The target is a phosphopantetheine-binding protein from an unclassified Crossiella, possibly just one domain of it.

Target sequence: MEMVWDARFEALLRDALDGLPEDAPLTGQAELAALGLSSIRAMALLVALEREFDVEFDVEELDADMFTSPDSLWHALSGLMSTASH

Starting nanobody, numbered sequentially along the chain: QVQLQESGGGLEQAGDSLRLSCAASGLTLSKHDMGWFRQAPGKEREFVAYIRGRDGSTYYTNSVKGRFTISRDNAKNTVYLQMNSLKPEDTAVYYCARFLISGSPDRAGNYIYWGQGTQVTVSS

Predicted complex (target, then binder):
């Protein structure tokens, strides 16, 4: 199943990665840790996502599975957007 | 804000036992995967032990298997590292941290909320 994510999400996610060539596709099931996502970069990414999408991540809801792939992160972000007052 | 505080370090003799504590504020430890790392002078931070929050399963680096035990006390919101049969090679600053990035539990870059550490010194 292909997830279709916001272009802003992909731009921010790519900025947080280290091992992805600029012209390489970012697939929904790519392993983000293998592409260079570290805890420091992940927290910077969450701050950027909070600002861009006007959401707030709860430290208790941050889950290692959330950071597995672009699909898992987008799913978590989408859930927050659907509960926000927009 | 999340804070992790290690304690219980000290000066021990080879063969002694010591228990380290990692107390948390701002985070419910039983909900999360946690790990212990150590750093000896001049070396990089090294994985020691990991406990999975959901089911309590554990994983250890080979050099401490059978000697060290990670555990938790949910009522006290504390993770422990029981260190038995201490060796001089165990001398290091010990850190606890929360596993955040899905990947290998032995990579420090997958962890966050590092405490300040507690010194363990084992004399020969």
């Amino acid at each position: 199943m292909e997830m279709v994510w916001d272009a802003r999400f992909e731009a921010l996610l790519r900025d947080a990665l280290d091992g992805l060539p600029e012209d390489a596709p970012l697939t929904g099931q790519a392993e983000l840790a293998a592409l260079g996502l570290s805890s420091i970069r992940a927290m910077a990414l969450l701050v950027a996502l909070e600002r861009e999408f006007d959401v707030e991540f709860d430290v208790e809801e941050l889950d290692a599975d959330m950071f597995t792939s672009p699909d898992s992160l987008w799913h978590a972000l989408s859930g927050l957007m659907s509960t926000a007052s927009h | 804000q999340v804070q992790l505080q290690e304690s219980g370090g000290g000066l021990e003799q080879a063969g002694d036992s010591l228990r380290l504590s990692c107390a948390a504020s701002g985070l419910t430890l039983s909900k999360h995967d946690m790990g212990w790392f150590r750093q000896a002078p001049g070396k990089e931070r090294e994985f020691v032990a990991y406990i999975r929050g959901r089911d309590g399963s554990t994983y250890y680096t080979n050099s401490v298997k059978g000697r060290f035990t990670i555990s938790r006390d949910n009522a006290k919101n504390t993770v422990y590292l029981q260190m038995n049969s201490l060796k001089p090679e165990d001398t290091a600053v010990y850190y606890c941290a929360r596993f955040l990035i899905s990947g290998s539990p032995d990579r420090a870059g997958n962890y966050i909320y590092w405490g300040q550490g507690t010194q363990v010194t084992v004399s020969s």

Every structure and effect described here is computed from models of the binding interface, not measured.

## Trial 1

Is H32Y+S102G predicted to weaken or strengthen binding to the target?

Prediction: Weaken it, so the starting design remains the current lead. In that design, the binder's His32 in CDR1 hydrogen-bonds to and rests against target Glu60. Its Ser102 in CDR3 touches target Ala64 and Thr68, hydrogen-bonding to the latter. Tyrosine may be too long to replace the histidine, and glycine gives up the hydroxyl, but the variant has no reliable pose to confirm either idea.

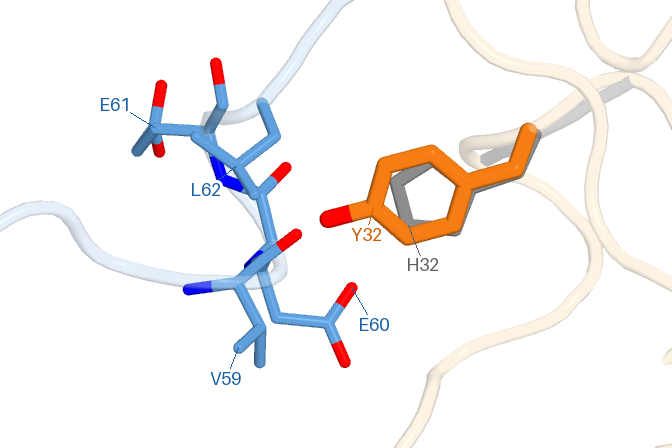
H32Y near target Glu60, overlaid on the lead's pose, with the old side chain gray, the new one orange and target residues blue. Dashes in these pictures mark polar contacts in a single prediction; a bond that most other predictions lack is treated as absent in the text.

## Trial 2

With L100I+I101L, is modelled binding tightened or loosened?

Prediction: Loosened, by the look of it. In the binder's CDR3, Leu100 lies against target Ser39, Met43, Leu62 and Phe67, while Ile101 meets target Ala33, Leu37, Ser38, Ser39 and Phe67. The variant cannot be placed with confidence. The swap preserves hydrophobicity but moves each side chain's branch point, suggesting that shape matters on this patch.

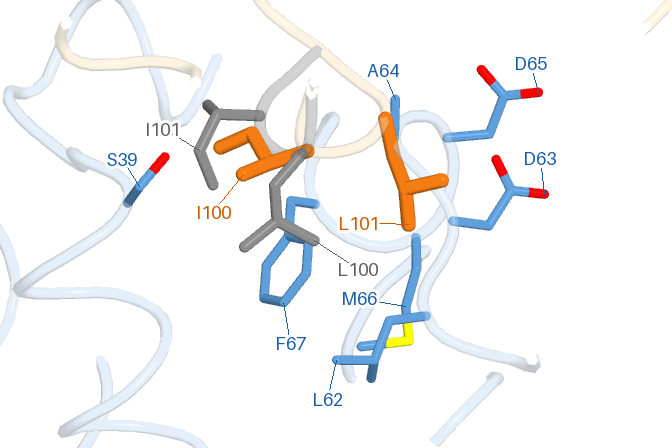
L100I+I101L overlaid on the lead's pose, near target Ser39, Leu62 and Phe67.

## Trial 3

Should I expect L100I+S102T to boost binding?

Prediction: No, expect a decline. Both mutations put a branch next to the CDR3 backbone, where it could crowd the fit of binder Leu100 against target Phe67 or of binder Ser102 against target Thr68. No dependable pose emerges, and neither mutation can be blamed alone.

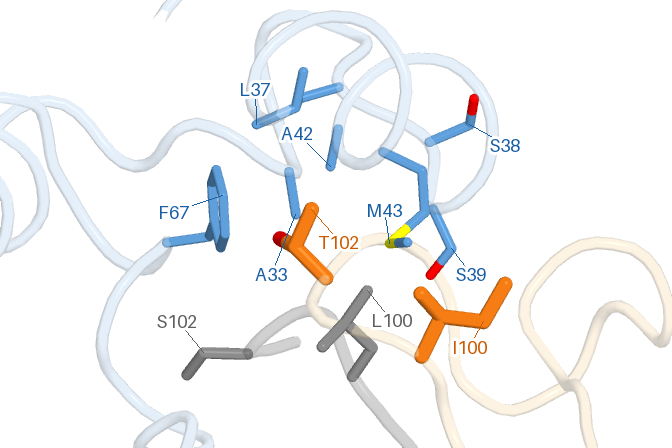
L100I+S102T with target Ser39, Met43 and Phe67.

## Trial 4

Is I101L+G109V expected to undermine what the current lead already does well?

Prediction: Yes, it undermines it. Binder Gly109, also in CDR3, hydrogen-bonds through its backbone to target Ser39. Valine restricts backbone geometry and might disturb those bonds, while leucine might fit less well against target Leu37 and Phe67 than binder Ile101 does. The variant's placement is too uncertain to tell.

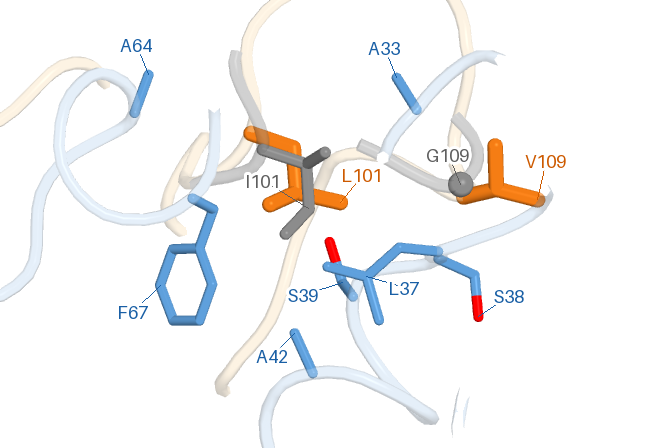
I101L+G109V with target Leu37, Ser39 and Phe67.

## Trial 5

Does the S102P+G109R variant hold the target more tightly in the model?

Prediction: Seemingly yes, and it becomes the current lead. Binder Pro102 gives up serine's hydrogen bond to target Thr68 but packs against target Ala64, Thr68 and now Phe67. Its ring plausibly suits this partly nonpolar surface and stiffens the loop.

Binder Arg109 keeps the backbone bonds to target Ser39, so glycine is not required there. It also touches target Ser38 and hydrogen-bonds to the backbone of target Gly36. Together the mutations apparently outweigh the loss of binder Asn110's backbone bond to target Ser39.

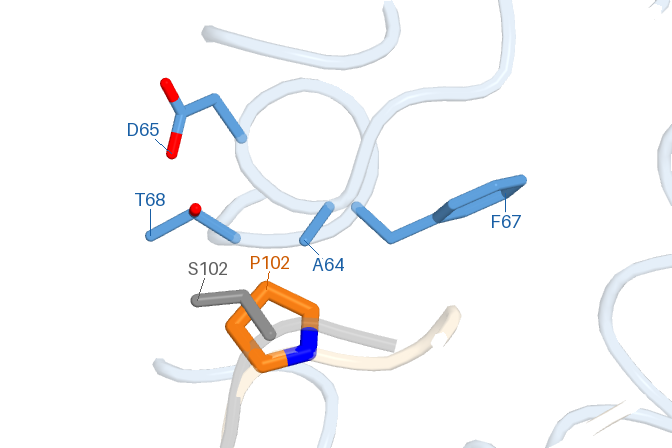
S102P beside target Ala64, Phe67 and Thr68.

## Trial 6

Is K31R+Y111W predicted to weaken or strengthen binding?

Prediction: Strengthen it, and both mutations are carried forward. In the binder's CDR1, Lys31 only grazes target Glu60, whereas Arg31 lies against it and forms salt bridges with target Glu60 and Glu61. Arginine's broad charged tip suits this acidic pair. Binder Trp111 in CDR3 retains tyrosine's backbone bond to target Ser39.

The salt bridges are the likeliest source of the gain, though they are not tested alone. The gain comes even though binder Arg109 now sits near the like-charged target Arg41.

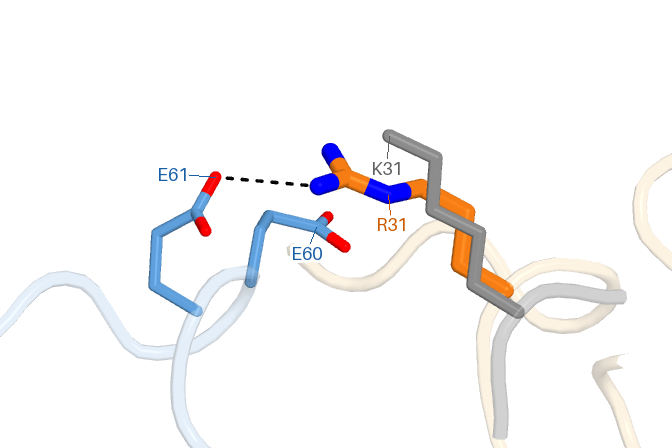
K31R beside target Glu60 and Glu61.

## Trial 7

With G53N+N110Y, is modelled binding tightened or loosened?

Prediction: Loosened considerably, by the look of it. Binder Gly53 in CDR2 has no lasting contact with the target, and binder Asn110 only brushes target Leu37 and Ser39. The variant has no trustworthy pose, and such sparse contacts do not explain the drop. An indirect effect on loop shape is possible.

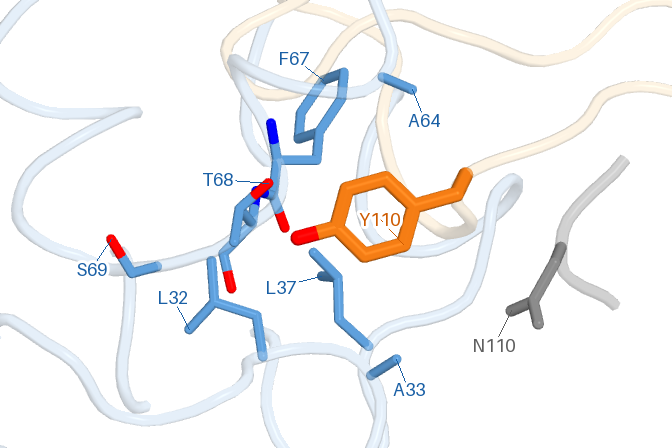
N110Y overlaid on the lead's pose, near target Ala33, Leu37 and Phe67.

## Trial 8

Should I expect R31K+P102S to boost binding?

Prediction: No, expect a steep decline. Restoring these two starting residues moves the binder into a different pose. Binder Lys31 makes no steady contact, so the salt bridges to target Glu60 and Glu61 are gone. Binder Ser102 lands on target Ala48, away from proline's site on target Ala64, Phe67 and Thr68. At least one of the replaced residues seems to help hold the lead in place.

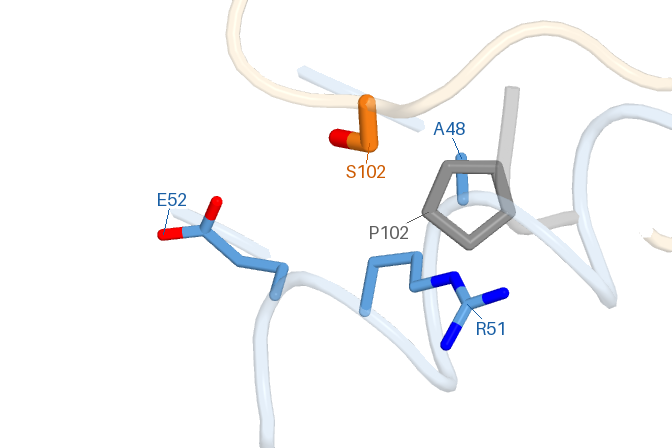
P102S near target Ala48, Arg51 and Glu52, with the lead overlaid on the variant's pose.

## Trial 9

Is L100I+G103E expected to undermine what the current lead already does well?

Prediction: Yes, it undermines it. The pose shifts, and where binder Leu100 packs against target Ser39 and Phe67, Ile100 merely skims target Arg51. In CDR3, binder Gly103 lightly touches target Ala33, while Glu103 finds no steady partner. Every variant with Ile100 so far has fallen behind, which points toward leucine, although each carries a second mutation.

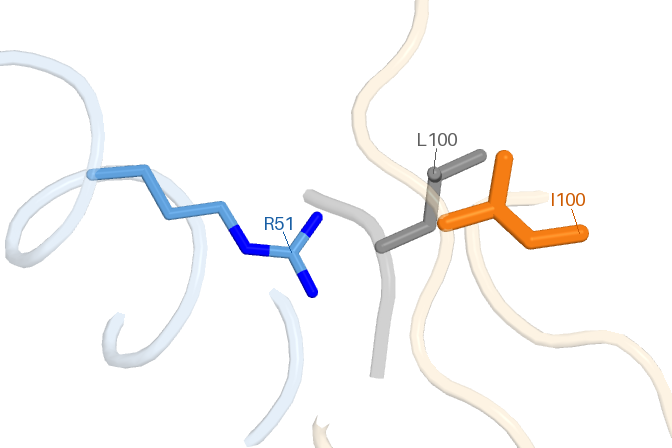
L100I near target Arg51, with the lead overlaid on the variant's pose.

## Trial 10

Does the I101V+P102L variant hold the target more tightly in the model?

Prediction: Seemingly not; its grip loosens sharply. Valine is a carbon smaller than binder Ile101 and may cover less of the surface around target Leu37 and Phe67. Leucine is bulkier than binder Pro102 and lacks its backbone-restraining ring. With no convincing pose, these remain inferences.

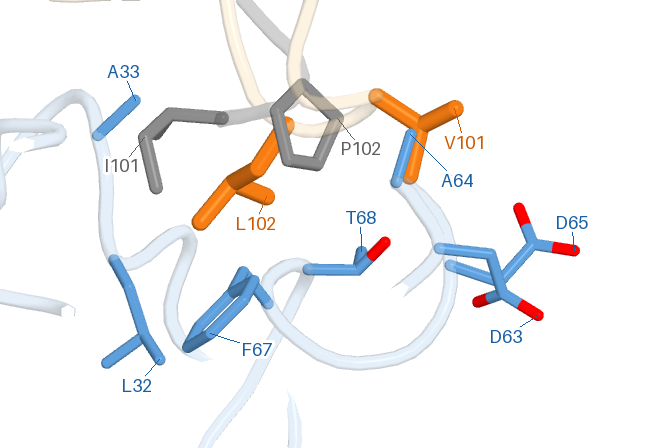
I101V+P102L overlaid on the lead's pose, near target Ala33, Ala64, Phe67 and Thr68.

## Trial 11

Is P102H+Y113R predicted to weaken or strengthen binding?

Prediction: Weaken it greatly. Histidine puts a larger, polar ring where binder Pro102 nestles against target Ala64, Phe67 and Thr68. Binder Tyr113, at the end of CDR3, makes only glancing contact with target Met43 and Val59, nonpolar neighbors that offer little to a charged arginine. Either mutation could be responsible, and the variant's pose is unresolved.

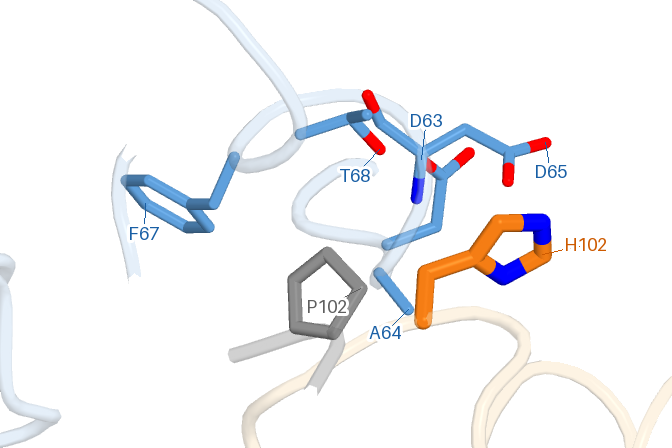
P102H overlaid on the lead's pose, near target Ala64, Phe67 and Thr68.

## Trial 12

With T28K+P102Q, is modelled binding tightened or loosened?

Prediction: Much loosened, by the look of it. Binder Thr28 in CDR1 hydrogen-bonds to target Glu60 through both backbone and side chain. Lysine complements the acid's charge but probably cannot mimic that short-reach hydroxyl bond. Glutamine, meanwhile, replaces binder Pro102's compact ring with a flexible polar chain. The model settles on no clear pose.

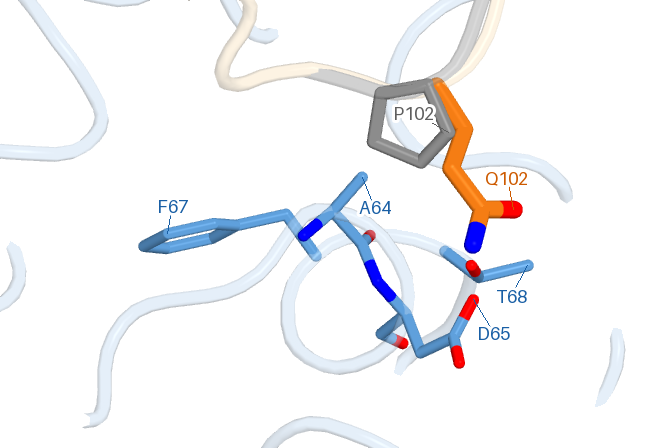
P102Q overlaid on the lead's pose, near target Ala64, Phe67 and Thr68.

## Trial 13

Should I expect R98K+P102I to boost binding?

Prediction: No, expect a large decline. Binder Arg98 in CDR3 hydrogen-bonds to the backbone of target Val59 and Leu62 and leans on Leu62. Lysine keeps the charge with fewer hydrogen-bond donors, and isoleucine keeps position 102 nonpolar without the ring. No reliable pose results. Every variant lacking Pro102 since its introduction has fared much worse, making its loss the leading suspect.

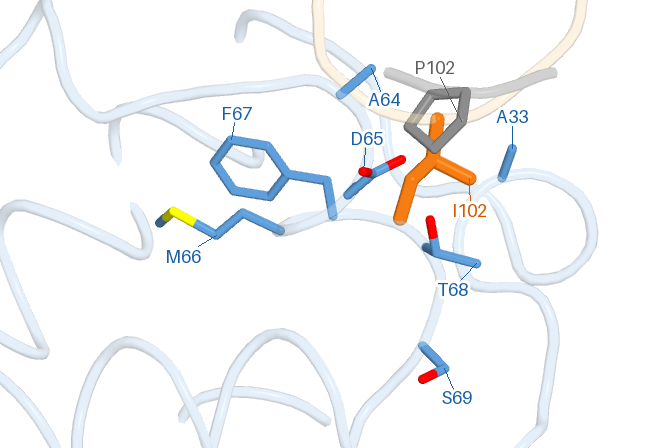
P102I overlaid on the lead's pose, near target Ala64, Phe67 and Thr68.

## Trial 14

Is R98K+R107N expected to undermine what the current lead already does well?

Prediction: No, it builds on it substantially and becomes the current lead. Binder Lys98 keeps only the hydrogen bond to target Leu62's backbone, and binder position 107 in CDR3 has no steady target contact before or after.

Elsewhere, binder Phe99 regains packing on target Ala64 and binder Leu100 on target Leu62, while binder Ile112 loses touch with target Ser39. Binder Arg109 is no longer close to target Arg41. Better seating and less repulsion may explain the gain, but neither mutation is isolated. Lysine's tolerance here further implicates P102I in trial 13.

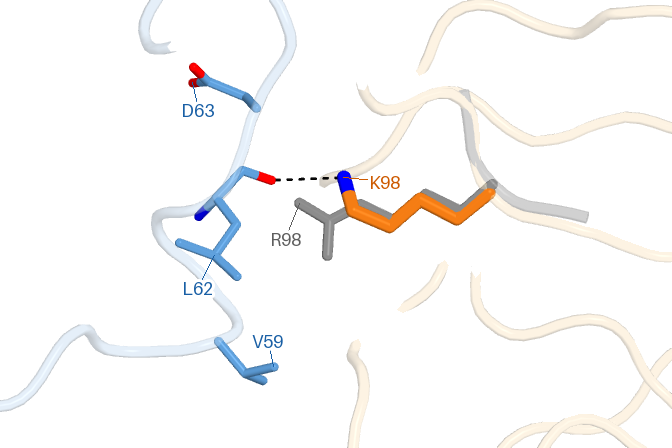
R98K beside target Val59, Leu62 and Asp63.

## Trial 15

Does the A108E+N110Y variant hold the target more tightly in the model?

Prediction: Seemingly not; its grip stays similar, and the lead is unchanged. Binder position 108 in CDR3 stays off the target as either residue. Binder Tyr110 packs against target Ala33, where asparagine only grazes target Leu37 and Ser39, but binder Phe99 loses target Ala64, perhaps cancelling the benefit. Since Tyr110 is tolerated here, trial 7's drop may reflect G53N or the different lead.

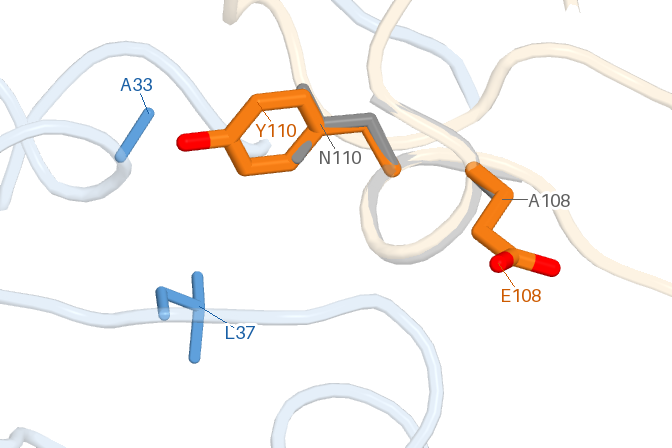
A108E+N110Y with target Ala33 and Leu37.

## Trial 16

Is G103F+I112S predicted to weaken or strengthen binding?

Prediction: Weaken it markedly. Phenylalanine adds a large ring where binder Gly103 just reaches target Ala33, possibly crowding the loop. Serine removes the hydrophobic side chain that binder Ile112 in CDR3 sets against target Met43. The variant lacks a credible pose, so the two effects cannot be separated.

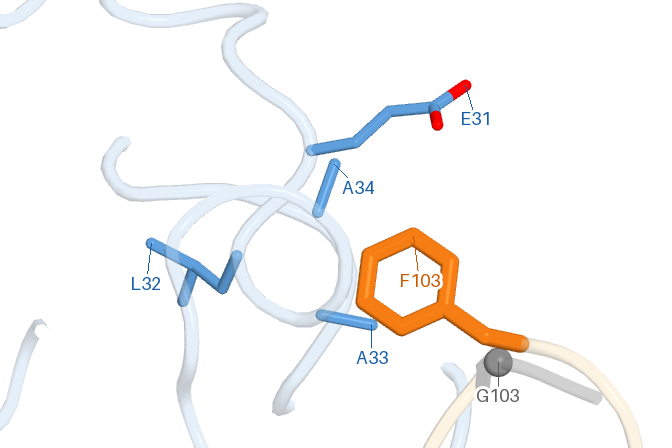
G103F overlaid on the lead's pose, near target Leu32, Ala33 and Ala34.

## What the target wants

The best design comes from trial 14 and carries K31R+R98K+S102P+R107N+G109R+Y111W. It is predicted to bind far better than the start, with a confidently modelled interface.

Final sequence: QVQLQESGGGLEQAGDSLRLSCAASGLTLSRHDMGWFRQAPGKEREFVAYIRGRDGSTYYTNSVKGRFTISRDNAKNTVYLQMNSLKPEDTAVYYCAKFLIPGSPDNARNWIYWGQGTQVTVSS

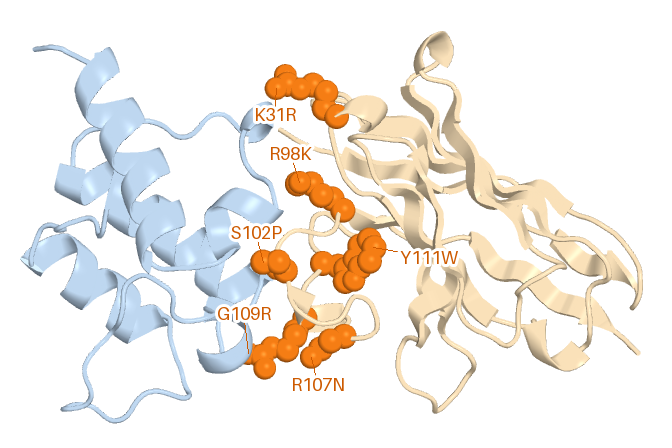
The final complex, with the target pale blue, the binder pale orange and side chains that differ from the start as orange spheres.

The predictions favor a closely fitted, nonpolar CDR3 core. Binder Leu100, Ile101 and Pro102 all meet target Phe67, flanked by binder Phe99 on target Ala64 and binder Ile112 on target Met43. Framework Val2 of the binder adds packing on target Val59.

Around that core, they favor precisely placed polar groups. Binder Thr28 and His32 hydrogen-bond to target Glu60, and binder Arg31 forms a salt bridge with target Glu61. Binder Lys98 and Arg109 reach the backbone of target Leu62 and Gly36, respectively, while the backbone at binder positions 109 and 111 holds target Ser39.

Because all mutations come in pairs, the cautions are inferences. The predictions argue against replacing binder Pro102, altering the branching or size of Leu100 and Ile101, enlarging Gly103, or removing the CDR1 groups that engage the target's glutamates.